Designing a minibinder against a Pseudomonas DUF3077 domain-containing protein

Target sequence: MTHTPNPDAPCHTSPIFLIAPDIDNHTLLEYACVSLASAKVMASDFARDLNGPQGHALLGIQQSIMLGELAVNRVLDNLDPP

Starting binder sequence: MSILEEAREEAREAEEEFRKASNNEDKLEIIQEQAEDAFMLIMGADEDEEDVIYLLEFMYNTIKESAEAFNS

The target is a DUF3077 domain-containing protein from Pseudomonas, or possibly one domain of it, and the binder has 72 residues in three helices. The site is mostly helical and largely nonpolar. Target L28, L29, Y31, A32, V72 and V75 lie toward one end, and target M42, F46, L50 and I61 toward the other. All structures are computed, and each verdict of stronger, weaker or unchanged binding is a prediction rather than a measurement.

Each candidate makes substitutions in the parent, meaning the best binder so far. Residues belong to the binder unless labelled as the target's.

Candidate 1 changes A to V at position 7 and T to L at position 62. A7, in helix 1, rests against target Y31 and V34, while T62, in helix 3, grazes target G60 and S64. The result is a poorer predicted binder. V7 keeps the same partners and L62 meets target S64, but hydrogen bonds from E10 to target Y31 and from D37 to target H12 disappear. The branched valine may nudge helix 1 out of place.

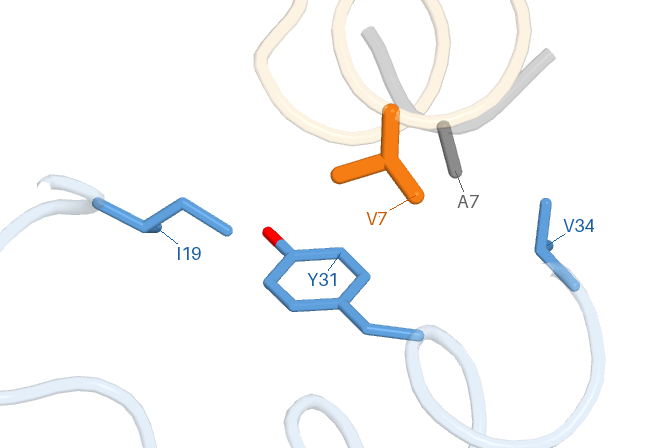
A to V at position 7 beside target Y31 and V34, with the old side chain gray, the new one orange and target residues blue. Dashes in these pictures mark polar contacts in a single prediction; only those that persist from model to model count as bonds in the text.

Candidate 2 changes A to Y at position 7 and I to L at position 31. A7 touches target Y31 and V34, and I31, in helix 2, touches target M42, A43 and F46. The modelled interaction gets weaker. Y7 reaches target I16 and hydrogen-bonds to target S35, but L31 loses target F46. Both larger residues at position 7 coincide with I3 leaving target T27, which suggests limited room there.

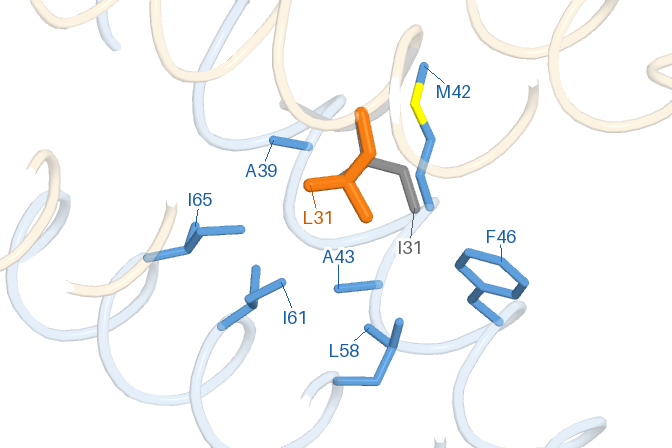
I to L at position 31, with target M42, A43, F46 and I61.

Candidate 3 changes E to S at position 33 and T to R at position 62. E33, in helix 2, hydrogen-bonds to target H12, and T62 skims target G60 and S64. The pair is predicted to be harmless but no real gain, so the parent stays. S33 has no lasting contact, while R62 lies against target G60 and hydrogen-bonds to target Q63. One polar contact may offset the other.

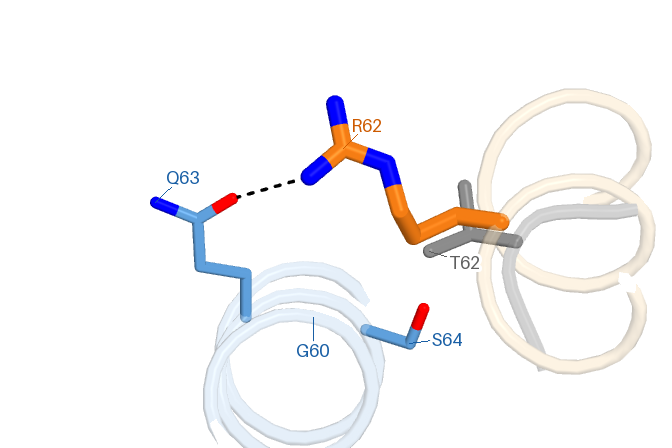
T to R at position 62, with target G60, Q63 and S64.

Candidate 4 changes E to Y at position 49 and L to V at position 55. E49, in the loop before helix 3, only brushes target N78, and L55, within that helix, touches target A71. This is a better predicted binder and becomes the parent. Y49 rests on target V75, and V55 touches target L67 as well as A71. An aromatic ring probably suits this nonpolar patch better than a carboxylate, though either substitution could be responsible.

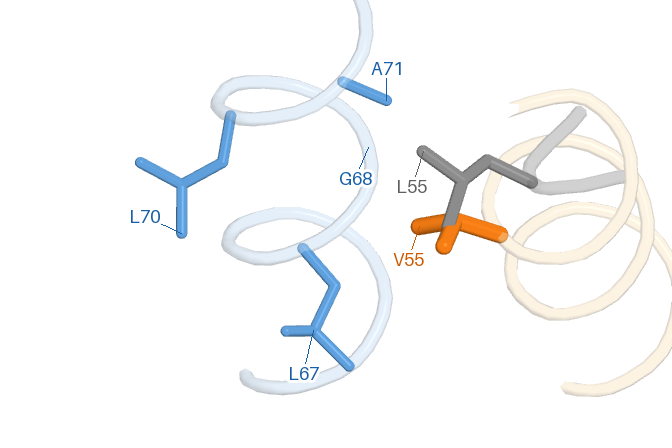
L to V at position 55, with target L67, G68, L70 and A71.

Candidate 5 changes E to F at position 10, F to Y at position 18, K to E at position 27 and V to I at position 55. In the parent, E10 touches target H12, F18 target M42 and F46, K27 target F46, and V55 target L67 and A71. The set is predicted to be very harmful. No reliable binding arrangement emerges, so contacts cannot explain why.

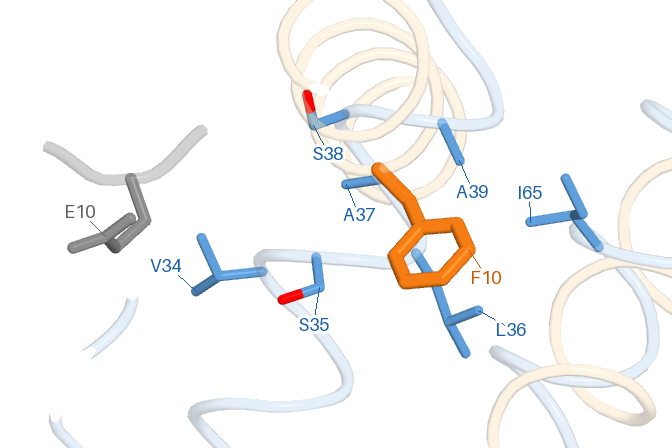
E to F at position 10, overlaid on the parent's pose near target V34, S35 and S38.

Candidate 6 changes I to L at position 3, L to V at position 41, I to V at position 63 and E to K at position 68. I3 touches target T27 and Y31, and L41, in helix 2, sits among target I16, F17, L28, Y31 and A32. In helix 3, I63 meets target I65, while E68 has no regular partner. The modelled interaction weakens. L3 adds target I23, V41 keeps only target L28 and Y31, V63 shifts to target I61, and K68 stays free. Reduced nonpolar burial by the valines may contribute.

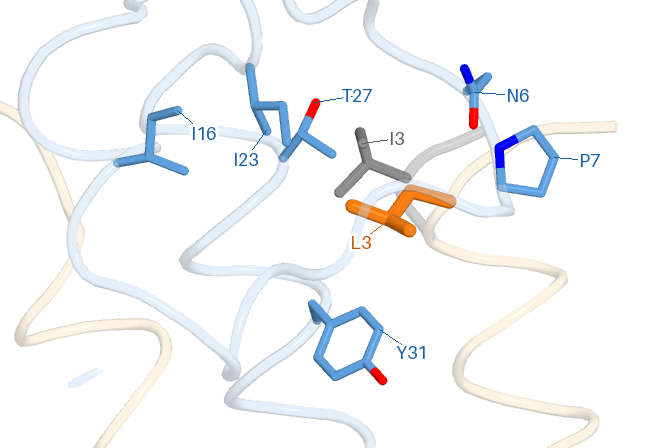
I to L at position 3, with target I23, T27 and Y31.

Candidate 7 changes L to A at position 4 and F to L at position 70. L4 touches target E30. F70, at the end of helix 3, nestles among target F46, L50, Q54 and L58, with a backbone hydrogen bond to that glutamine. Together they are predicted to be harmful. A4 hardly reaches target E30, and L70 merely touches target Q54. Leucine seems unable to span the patch that the ring covers.

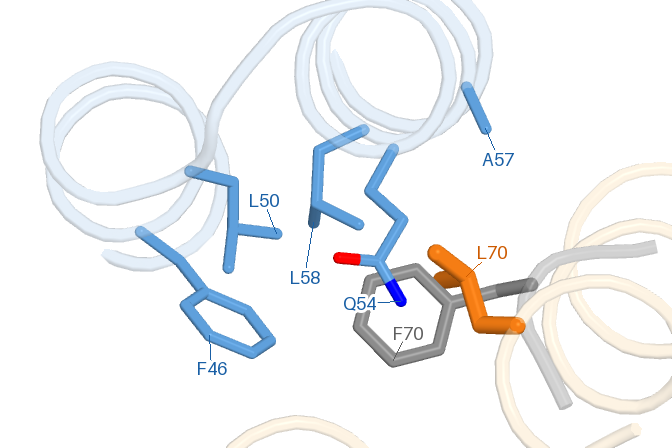
F to L at position 70, with target F46, L50, Q54 and L58.

Candidate 8 changes E to S at position 13 and F to Y at position 70. E13, in helix 1, grazes target H12, and F70 occupies the patch just described. A poorer predicted binder results. S13 makes no lasting contact, and Y70 keeps target L50 and Q54 but loses target F46 and L58. The added hydroxyl may keep the ring from settling among these nonpolar side chains.

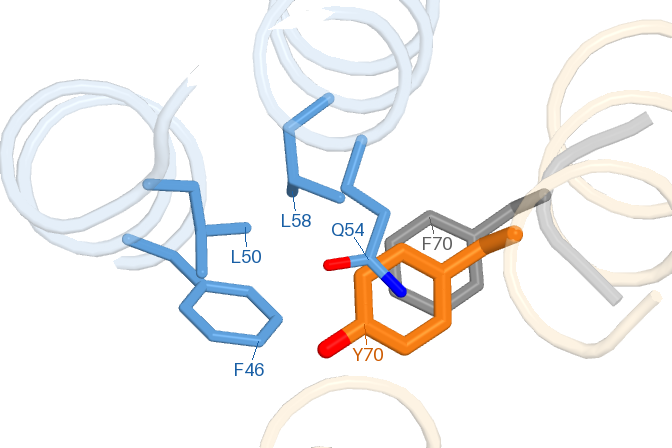
F to Y at position 70, with target F46, L50, Q54 and L58.

Candidate 9 changes A to P at position 35 and M to D at position 40, both in helix 2. A35 touches target I65, and M40 has no consistent target contact in this parent. The modelled interaction gets much weaker. P35 adds target L36 and A39 and D40 stays free, but neighbouring Q34 loses target A39 and M42. Proline lacks the backbone hydrogen that a helix needs and plausibly distorts this one.

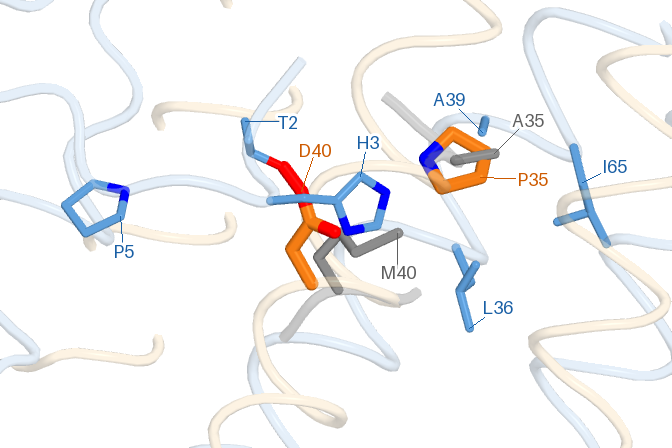
A to P at position 35 and M to D at position 40, with target L36, A39 and I65.

Candidate 10 changes K to I at position 27 and F to L at position 39, both in helix 2. K27 lies against target F46, while F39 has no regular target partner. This is a far poorer predicted binder. I27 still touches target F46 and L39 remains off the interface, so their contacts do not explain the drop. Losses at Q34, A35 and A45 could reflect a shift of the helix.

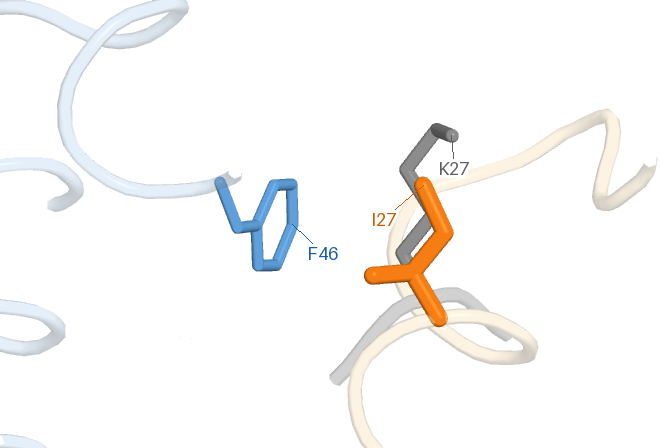
K to I at position 27, with target F46.

Candidate 11 changes L to R at position 4, E to S at position 10, K to I at position 27 and F to L at position 58. The old residues touch target E30, H12, F46 and L67, respectively. The combination is predicted to be severely harmful. The binder's placement becomes too uncertain to read contacts or assign a cause.

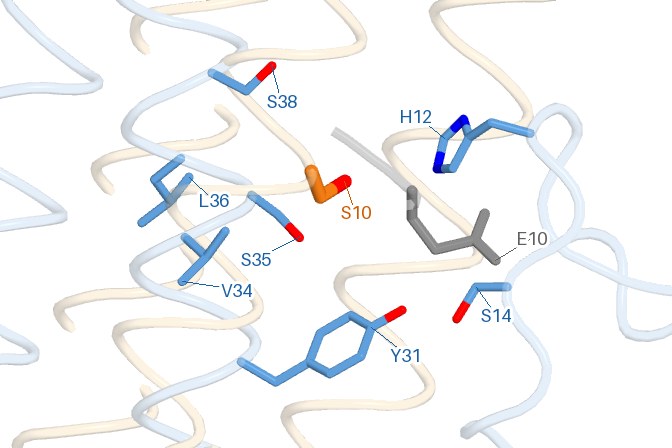
E to S at position 10, overlaid on the parent's pose near target H12, Y31 and V34.

Candidate 12 changes E to D at position 15, I to A at position 42, I to N at position 63 and S to P at position 66. E15 hydrogen-bonds to target S38 and touches target M42. I42 meets target L29, A32 and V72, I63 target I65, and S66 target I61. The modelled interaction gets weaker. D15 loses the hydrogen bond, A42 scarcely reaches the target and P66 loses contact, while N63 touches target I61 and hydrogen-bonds to target S64. F70 also loses its backbone bond, so proline may be disturbing the end of helix 3.

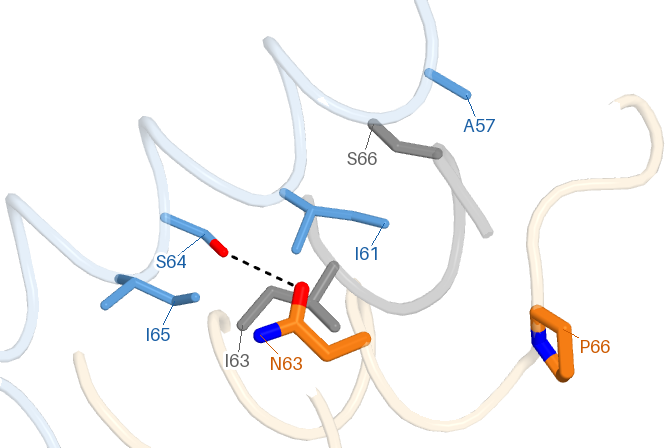
I to N at position 63 and S to P at position 66, with target A57, I61, S64 and I65.

Candidate 13 changes K to G at position 27 and D to E at position 48. K27 rests on target F46, and D48, in the loop, has no stable target contact. The outcome is a much poorer predicted binder. E48 stays free, G27 hardly reaches target F46, and I31 loses that ring too. Glycine removes lysine's long nonpolar stem and may also loosen helix 2.

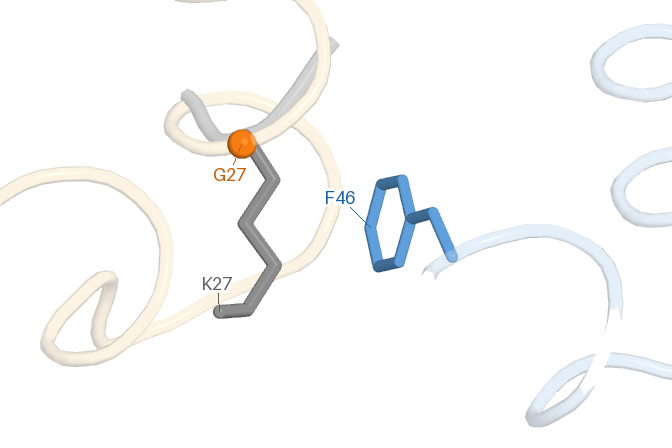
K to G at position 27, with target F46.

Candidate 14 changes A to L at position 38 and Y to S at position 49. A38, in helix 2, faces target A32 and L36, and Y49 covers target V75. These substitutions are predicted to be very harmful. L38 adds target Y31 and S35, and S49 still touches target V75, but Q34 loses target M42 and A35 loses target I65. Leucine may wedge the helices apart, although losing the tyrosine ring could also matter.

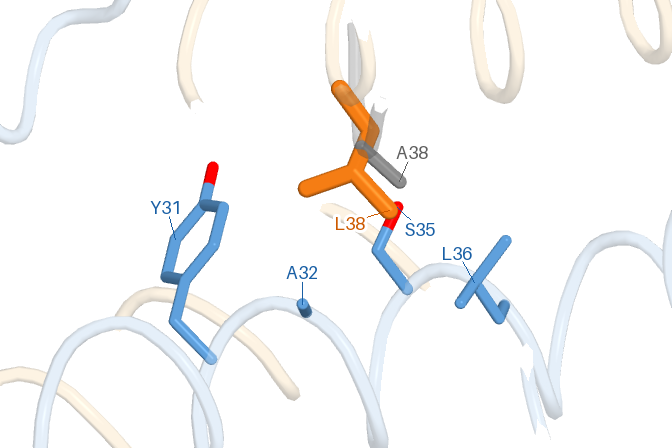
A to L at position 38, with target Y31, A32, S35 and L36.

Candidate 15 changes E to Q at position 6, Q to S at position 34, L to V at position 41 and I to A at position 42. E6 grazes target Y31, Q34 touches target S35, A39 and M42, and L41 and I42 fill the nonpolar area around target A32. The modelled interaction is about unchanged, and the parent stays. Q6 loses contact, S34 keeps target A39, V41 keeps target L28 and Y31, and A42 only skims the surface. A new hydrogen bond from D46 to target N25 and contact between V52 and target V72 may compensate.

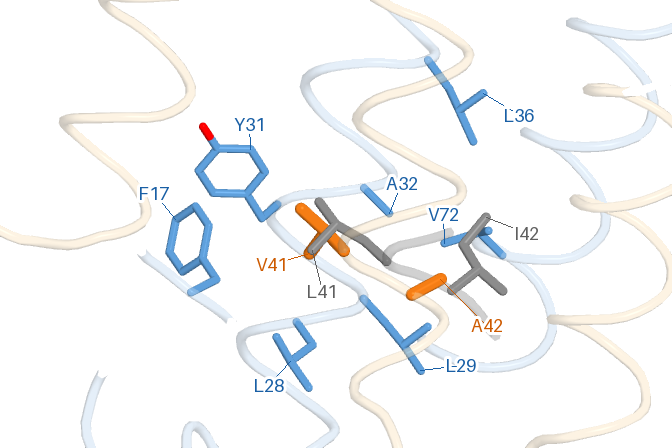
L to V at position 41 and I to A at position 42, with target L28, L29, Y31, A32 and V72.

Candidate 16 changes I to L at position 3, D to T at position 37, A to L at position 45 and S to Q at position 66. I3 touches target T27 and Y31, D37 brushes target H12, and S66 meets target I61. A45, in the loop, touches target N25, L28 and L29, with a backbone hydrogen bond to the asparagine. The set is predicted to be helpful and is carried forward. L3 trades target Y31 for target I23, T37 grazes target Y31 and S35, L45 keeps its neighbours without the hydrogen bond, and Q66 adds target A57. Fuller coverage of nonpolar surface is a plausible reason, but no single substitution can be credited.

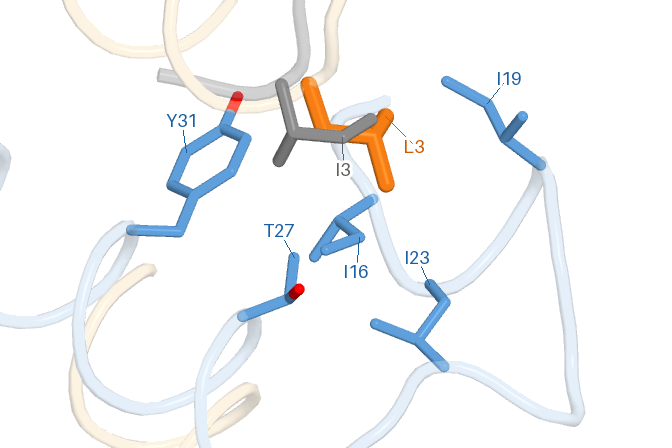
I to L at position 3, with target I16, I23, T27 and Y31.

Candidate 16 is the best design overall and a far better predicted binder than the start. It combines Y49 and V55 from candidate 4 with L3, T37, L45 and Q66.

Final binder sequence: MSLLEEAREEAREAEEEFRKASNNEDKLEIIQEQAETAFMLIMGLDEDYEDVIYVLEFMYNTIKEQAEAFNS

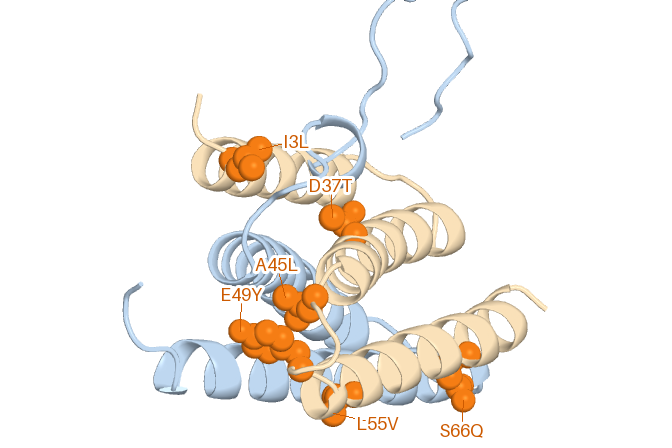
The final complex, with the target pale blue, the binder pale orange and side chains that differ from the start as orange spheres.

The predictions favor a binder that covers both ends of this nonpolar site, though every substitution comes in a group and lessons about single positions are inferences. Around target M42 and F46, they favor keeping phenylalanine at positions 18 and 70, isoleucine at 31 and lysine at 27, with E15 hydrogen-bonding to target S38. Every candidate that replaces K27 is a far poorer predicted binder. Toward the other end, they favor L45 against target L28 and L29, an aromatic residue at 49 over target V75, and valine at 55 beside target L67 and A71. Nonpolar F58, M59 and I63 continue the contact along helix 3.

Where the helices approach closely, at positions 7, 35 and 38, the predictions favor alanine. L41 and I42 make broad contact, yet smaller residues there are tolerated in one combination, so contact alone does not show that a residue is essential. The predictions argue against added bulk at the alanine positions, leucine or tyrosine in place of F70, and proline or glycine within the binding helices.